A tyrosine, its broad ring offered by one of the target's strands, is the most distinctive residue of this site on an alpha-amylase from Actinomycetes. The binder is an 88-residue miniprotein with three helices. All structures and effects here are computed, with each mutant judged by a score for its predicted interface, and no experiment confirms any of them.

The target sequence, possibly one domain of the protein, is: MCGAKAGGPDLAGVDVANETIIQGSVTRDGEPVSGYVRLLDGGGEFTAEVPTSATGQFRFFAAPGTWTVRALVPGGTADRTVVAQKGEAADVAIAV

The starting binder is: KKKEKFKMSKKEAKKLIKNKINFYENFLASSGSGSDSDEAKSILNAAKKFFNKHLPDDDDDGVLEIEEEEDPDTRYAFKMLKAILLKR

Co-folded model of the target and the binder:
């Protein structure tokens, strides 16, 4: 078993082969935290922003490329750079 | 140039925008200063402007029809609401 698993939503029912997916979870002190996740493109331009789910999860459908995922929660932010590819989910765990 | 349009209930749009305003107000109270605070202030102002322009409190019924506009404040709200709607 590898180390910590990324905690994005289940991929059941998602046409992964034809989608570029960026997903994951946001935690603080190991617990899901309520907040927003912002998707910024390769030039740093805002593309989308969604609230975290009740379990701290998020999902974006995006174009292939390099993206910045910014989690915003009370008391702080955290950024992660992800490379998204068609046909596989980029799953990231963000601790803020 | 292409323009995207979508519709959602005013009740749902108000809920989403109010939740975002509340979150960013709390975020700014908690976070203090820095570049994250400047960005959050800009987004809070954009969300408030959008709410006041399109979703006044005196009308909870009906459908909000949203078209992508070139105004940065409206464009931000459009992208945020679209991303939430498409997630479904």
């Amino acid at each position: 078993m590898c180390g910590a698993k990324a905690g994005g939503p289940d991929l059941a029912g998602v046409d992964v082969a034809n989608e570029t997916i960026i997903q994951g979870s946001v935690t603080r002190d190991g617990e899901p935290v309520s907040g927003y996740v912002r998707l910024l493109d390769g030039g740093g331009e805002f593309t989308a922003e969604v609230p975290t789910s009740a379990t701290g999860q998020f999902r974006f459908f995006a174009a292939p490329g390099t993206w910045t995922v910014r989690a915003l929660v009370p008391g702080g932010t955290a950024d992660r750079t992800v490379v998204a590819q068609k046909g596989e989910a980029a799953d990231v765990a963000i601790a803020v | 140039k292409k323009k995207e349009k979508f519709k959602m209930s005013k009740k749902e749009a108000k809920k989403l925008i109010k939740n975002k305003i509340n979150f960013y107000e709390n975020f700014l109270a908690s976070s203090g200063s820095g570049s994250d605070s400047d960005e959050a202030k800009s987004i809070l102002n954009a969300a408030k402007k959008f709410f006041n322009k399109h979703l006044p409190d005196d009308d909870d019924d009906g459908v909000l029809e949203i078209e992508e506009e070139e105004d940065p404040d409206t464009r931000y709200a459009f992208k945020m609401l679209k991303a939430i709607l498409l997630k479904r």

At the outset, binder helix 1 lies along that tyrosine, the target's Y36, while helix 2 approaches the target's R38 and R70, and helix 3 covers its F46 to P51. Every substitution is in the binder, and each mutant is compared with the working design, the best one so far.

What happens when K20A and Y76R are made together? The pair is expected to hurt, and the mutant cannot be placed reliably on the target. In helix 1, K20 lies against the target's Y36, makes a backbone hydrogen bond with it and forms a salt bridge with the target's E49. In helix 3, Y76 rests on the target's F46. Alanine gives up reach and charge, and arginine gives up a ring, so either could be responsible.

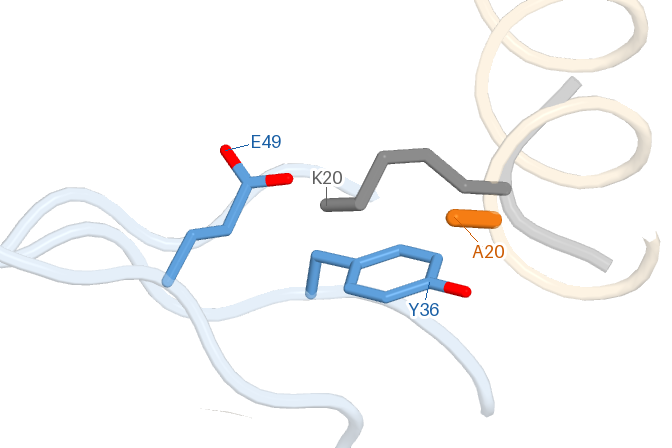
K20A near target Y36 and E49, laid onto the earlier pose, with the old side chain gray, the new one orange and target residues blue. Dashes in these pictures mark polar contacts in a single prediction; some don't hold up in repeat predictions, and the text doesn't count them.

How does F23Y fare alongside I84A? This mutant is inferior by the score, again with no trustworthy binding position. F23, in helix 1, nestles among the target's G35, Y36, L72, V73 and P74, a largely nonpolar patch that may have no place for a hydroxyl. Alanine also shortens I84, in helix 3, which covers the target's V50 and P51. The two effects cannot be separated.

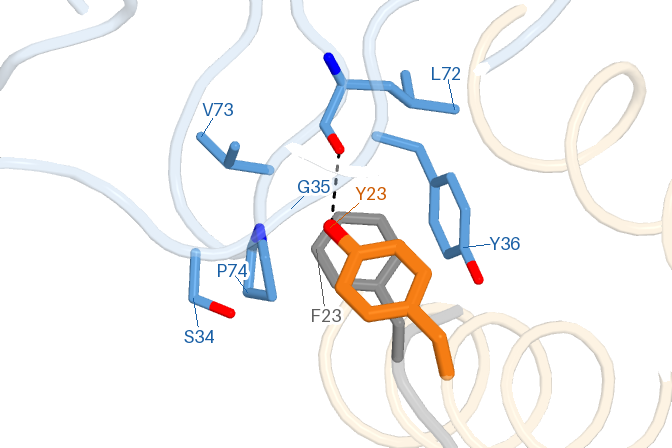
F23Y with target S34, G35, Y36, L72, V73 and P74.

What does K87N do near the end of helix 3? It is predicted to be tolerated, with no real gain, and is not kept. The lysine only grazes the target's V50, P51 and R59, and the asparagine only grazes its A48, V50, F60 and F61. Binder K20 loses its backbone hydrogen bond and I84 its packing, yet the outcome hardly moves.

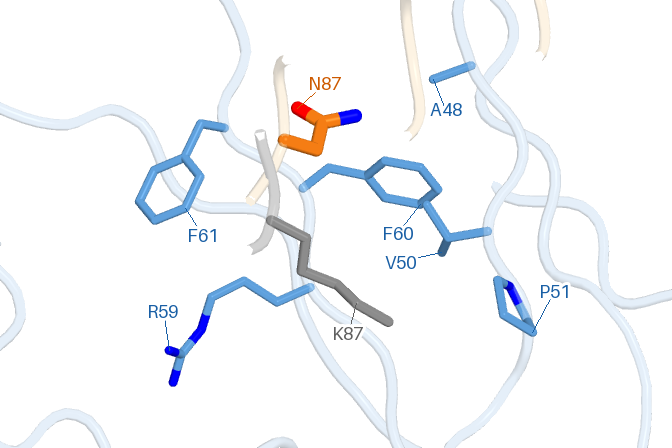
K87N with target A48, V50, P51, R59, F60 and F61.

What about L16I with F27L, both in helix 1? Together they are computed to be unfavorable, and the modelled placement becomes uncertain. L16 merely brushes the target's Y36, whereas F27 leans on the target's T77. Leucine offers less surface than a ring, and isoleucine, branched near the backbone, suits a helix less well than leucine. Either might matter.

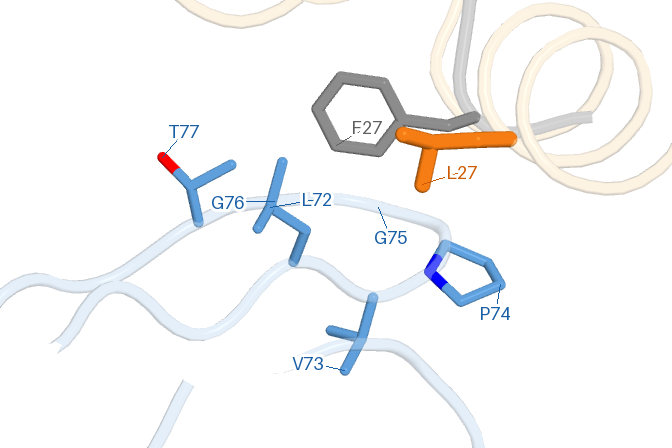
F27L with target L72, V73, P74, G75, G76 and T77.

What follows from K20G alone? The mutant is predicted to bind more weakly, and no dependable pose emerges. Glycine has no side chain to lay against the target's Y36 or pair with its E49, and its flexibility may loosen helix 1 as well. This time the loss belongs to position 20.

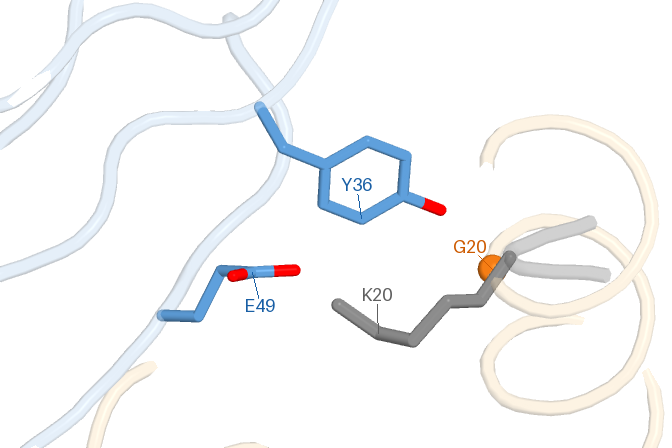
K20G with target Y36 and E49.

What is the effect of F23L by itself? It is predicted to be damaging, leaving the binder's position in doubt. Leucine is still nonpolar, so that property alone seems insufficient. The patch around the target's Y36, L72 and P74 probably needs the breadth and flatness of phenylalanine.

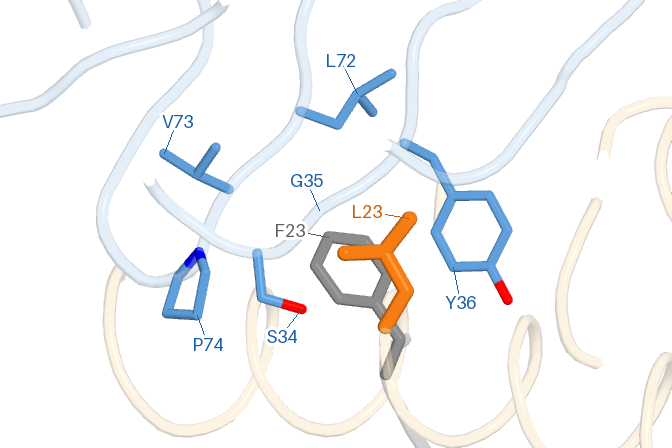
F23L laid onto the earlier pose, with target S34, G35, Y36, L72, V73 and P74.

How does A40N, in helix 2, change things? It is expected to help greatly, and the mutant becomes the working design. Alanine makes no lasting contact, but asparagine hydrogen bonds to the target's R38, its amide oxygen being a natural partner for arginine. Binder M80 also settles against the target's E49, while binder E39 loses its packing on the target's R38 and its salt bridges to R38 and R70. The gain may therefore reflect a wider resettling as well as the new bond.

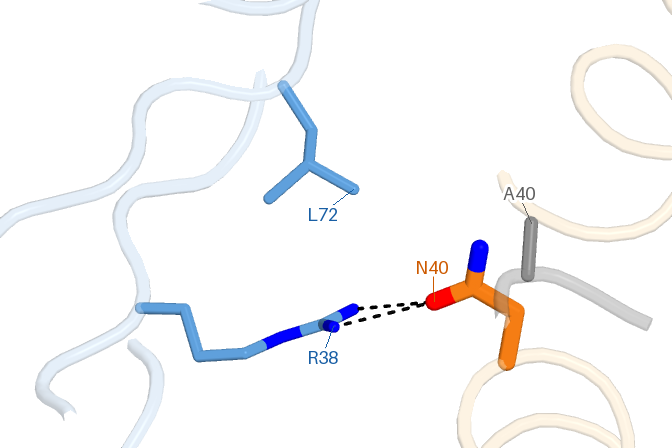
A40N with target R38 and L72.

What comes of combining S35K with K87N? The combination is superior by the score, and both substitutions are carried forward. Loop position 35 has no regular contact with the target as either serine or lysine. K87 by now lies against the target's R59, and asparagine keeps that contact while adding a hydrogen bond to the R59 backbone. Removing a positive charge beside an arginine is plausibly useful too. However, K87N alone made little difference in the earlier design, so neither substitution can take sole credit.

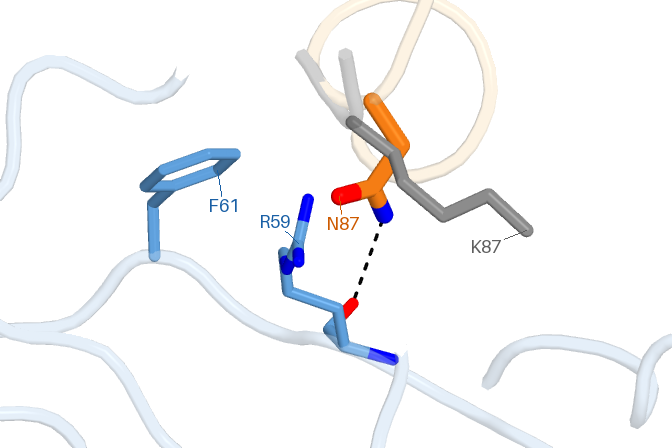
K87N with target R59 and F61.

How do M80I and A83Q play out in helix 3? They are computed to be unfavorable. M80 spans the target's E49 and P51, whereas isoleucine meets its F46 and E49 and leaves P51. A83 only skims the target's V50, while glutamine presses against V50 and F60 and hydrogen bonds to the F61 backbone. Binder E39 and K79 gain polar contacts, but binder Y24 slips off the target's Y36. The added contacts may come at the cost of the helices' fit.

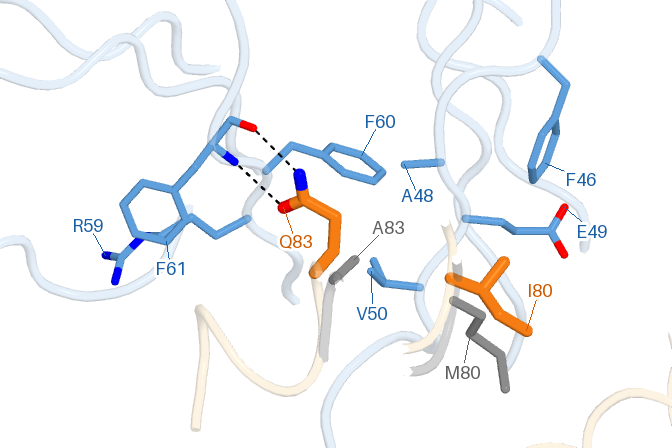
M80I and A83Q with target F46, A48, E49, V50, R59, F60 and F61.

What does E39M bring to helix 2? It is predicted to be tolerated without improving matters, and is left behind. Glutamate at this stage has only fleeting contact with the target's R38 and F46, while methionine lies against its R38, L40 and F46. The extra nonpolar contact may simply offset the loss of a negative charge near arginines.

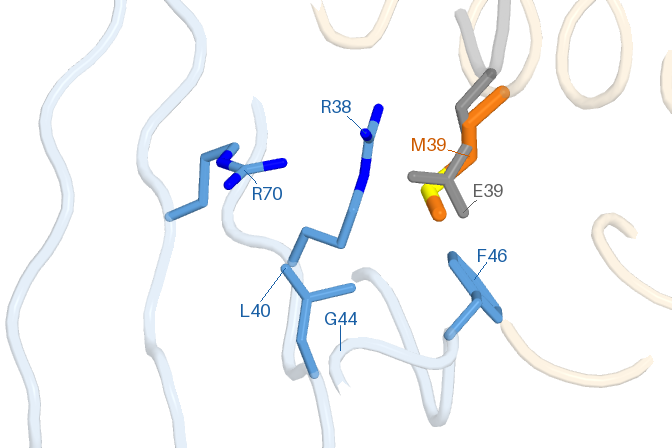
E39M with target R38, L40, G44, F46 and R70.

Where does K20L lead? It leads to weaker predicted binding. Leucine preserves both the backbone hydrogen bond and the packing with the target's Y36, but cannot form the salt bridge to its E49. Binder M80 also leaves the target's E49 and P51, although binder Y76 gains a hydrogen bond to E49 and I84 reaches the target's V50. The charged tip of lysine therefore appears to matter, beyond its nonpolar stem.

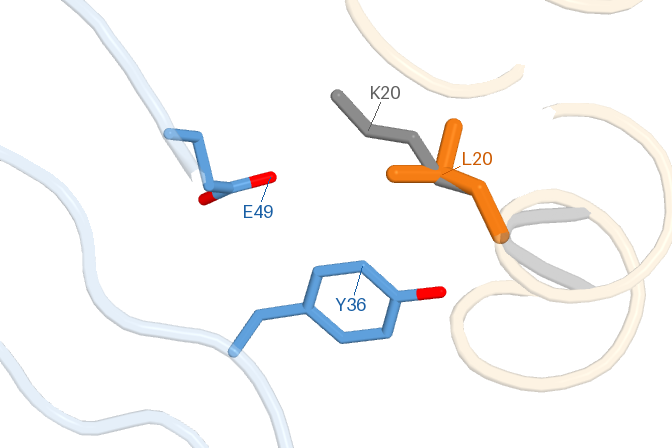
K20L with target Y36 and E49.

How is N87F judged? It is inferior by the score. Phenylalanine stays against the target's R59 and reaches its P9, but the hydrogen bond to the R59 backbone disappears. A small polar group seems to suit this spot better than a large ring.

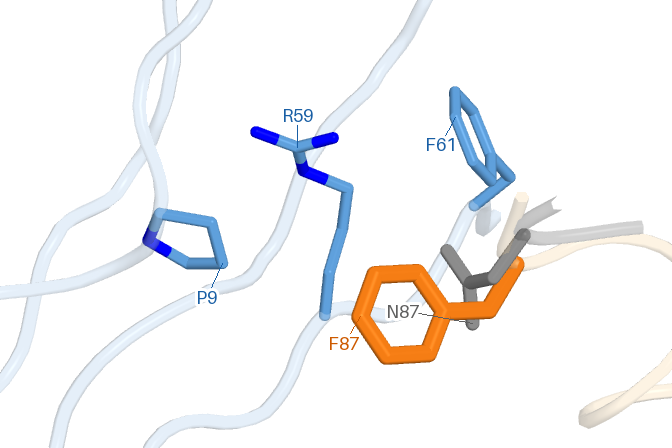
N87F with target P9, R59 and F61.

What results from N40S with M80I? The pair is predicted to be severely damaging. Serine still hydrogen bonds to the target's R38, while isoleucine trades the target's E49 and P51 for F46. Binder Y24 again loses the target's Y36, and new contacts from binder D36 to target T77 and binder E39 to target R70 do not compensate. M80I has now appeared in two poorer mutants, which casts suspicion on it, but it is never tested alone, and the shorter serine may contribute.

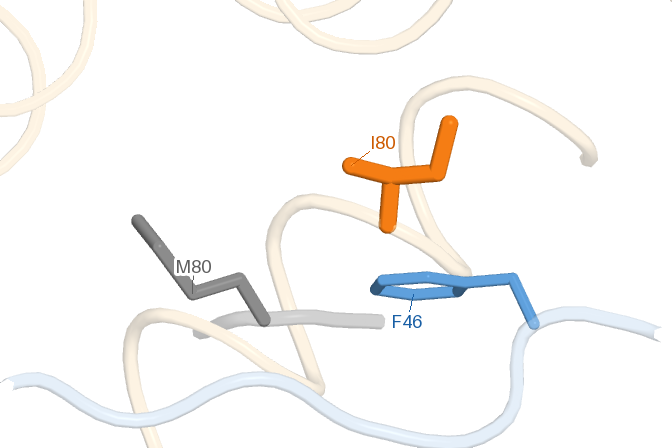
M80I with target F46, the old binder laid onto the new pose.

What of D36E together with K79A? They are computed to be about neutral and are not adopted. In the binder's loop, D36 forms a salt bridge with the target's R70, whereas the longer glutamate only brushes R70 and T77. Position 79, in helix 3, has slight contact with the target's F46 and T47 as either lysine or alanine. That salt bridge appears dispensable here.

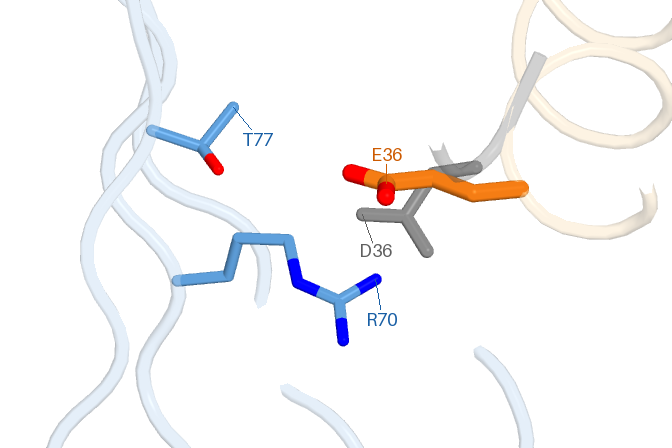
D36E with target R70 and T77.

What does L16F do? It is expected to hurt badly. Leucine scarcely reaches the target's Y36, while phenylalanine sits against both Y36 and P51. Binder K79 gains contacts with the target's F46 and T47, but M80 loses its hold on the target's E49 and P51. The ring probably crowds the space that methionine uses, showing how a new contact can displace a more useful one.

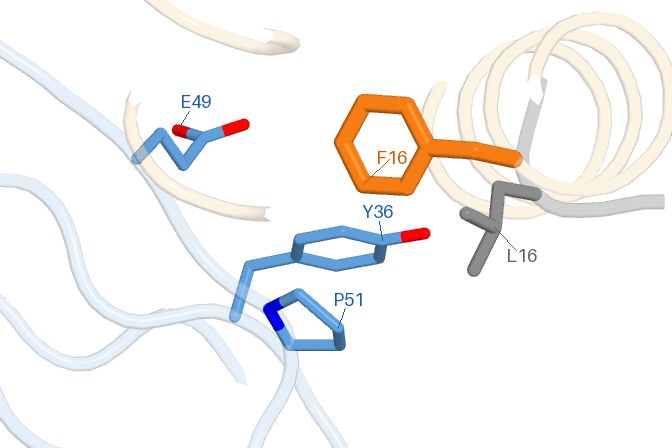
L16F with target Y36, E49 and P51.

How do A29K and L86R perform? They are predicted to be advantageous, and both join the working design. Position 29, in helix 1, makes no sustained contact before or after. In helix 3, L86 only grazes the target's F61, whereas arginine lies against that ring and forms a salt bridge with the target's E19. A long, positively charged side chain suits an aromatic residue beside an acid, making L86R the likelier contributor, though it is not tested separately.

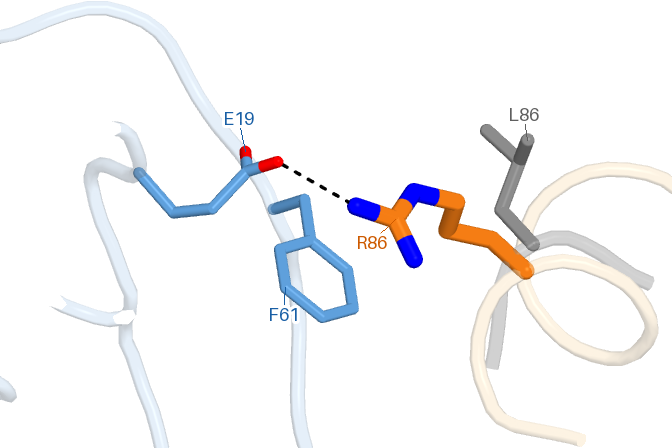
L86R with target E19 and F61.

What happens with A83M and R86E? The mutant is computed to be unfavorable. Methionine turns slight contact with the target's V50 into packing on V50 and F60. Glutamate keeps the target's F61 but loses the salt bridge and may repel its E19, and binder K79 comes away from the target's F46. Charge reversal is a plausible cause, although enlarging A83 has also featured in an earlier loss.

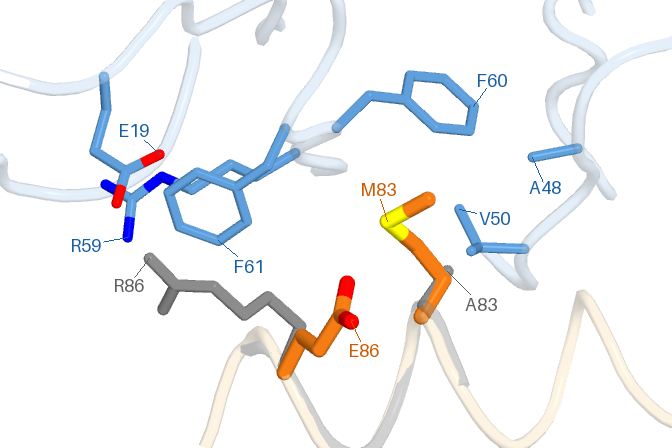
A83M and R86E with target E19, A48, V50, R59, F60 and F61.

How does K20L fare when paired with I43V? This mutant is predicted to bind more weakly. Leucine again retains the target's Y36 and forfeits the salt bridge to E49. In helix 2, I43 rests on the target's F46, while the shorter valine only skims its R38, F46 and E49. Binder M80 leaves the target's P51 and gains Y36, and binder E39 meets the target's R38. Since K20L is unfavorable alone, the share due to I43V is unclear.

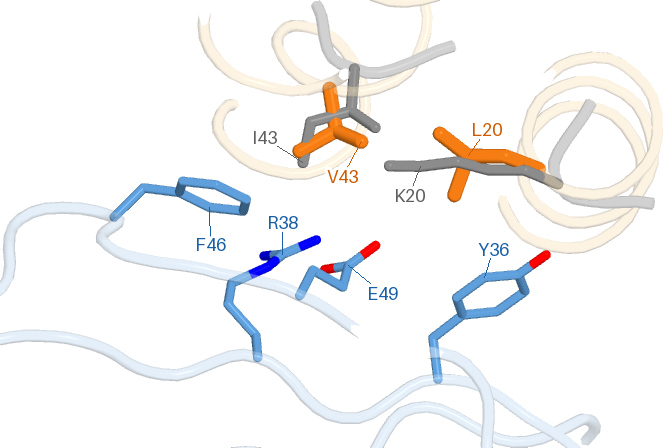
K20L and I43V with target Y36, R38, F46 and E49.

The best design overall carries A29K, S35K, A40N, L86R and K87N. It is far superior to the start by the score, and its interface is predicted with confidence.

Its sequence is: KKKEKFKMSKKEAKKLIKNKINFYENFLKSSGSGKDSDENKSILNAAKKFFNKHLPDDDDDGVLEIEEEEDPDTRYAFKMLKAILRNR

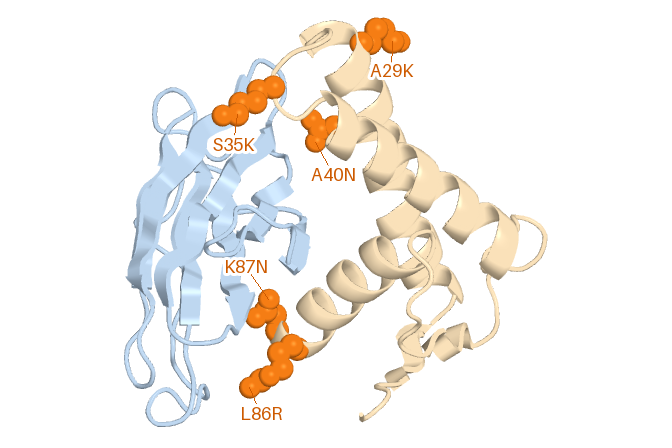
The final complex, with the target pale blue, the binder pale orange and side chains that differ from the start as orange spheres.

What, then, does this target want from a binder? In helix 1, the predictions favor phenylalanine at 23 for the nonpolar patch beside the target's Y36, and lysine at 20 to cover Y36 and pair with E49. Binder Y24 adds hydrogen bonds to the target's R38 and E49, and F27 covers its L72, V73 and T77. In helix 2, they favor asparagine at 40 facing the target's R38, with I43 joining binder Y76 and K79 around the target's F46. In helix 3, the favored design has a flexible methionine at 80 across the target's E49 and P51, arginine at 86 for its E19 and F61, and asparagine at 87 for its R59 backbone. Binder positions 36, 39 and 79 appear more forgiving.

The predictions argue against removing the charge at 20, replacing the ring at 23 with leucine, or putting phenylalanine at 16 or 87. On the weaker evidence of paired substitutions, they also discourage isoleucine at 80, larger residues at 83 and an acid at 86.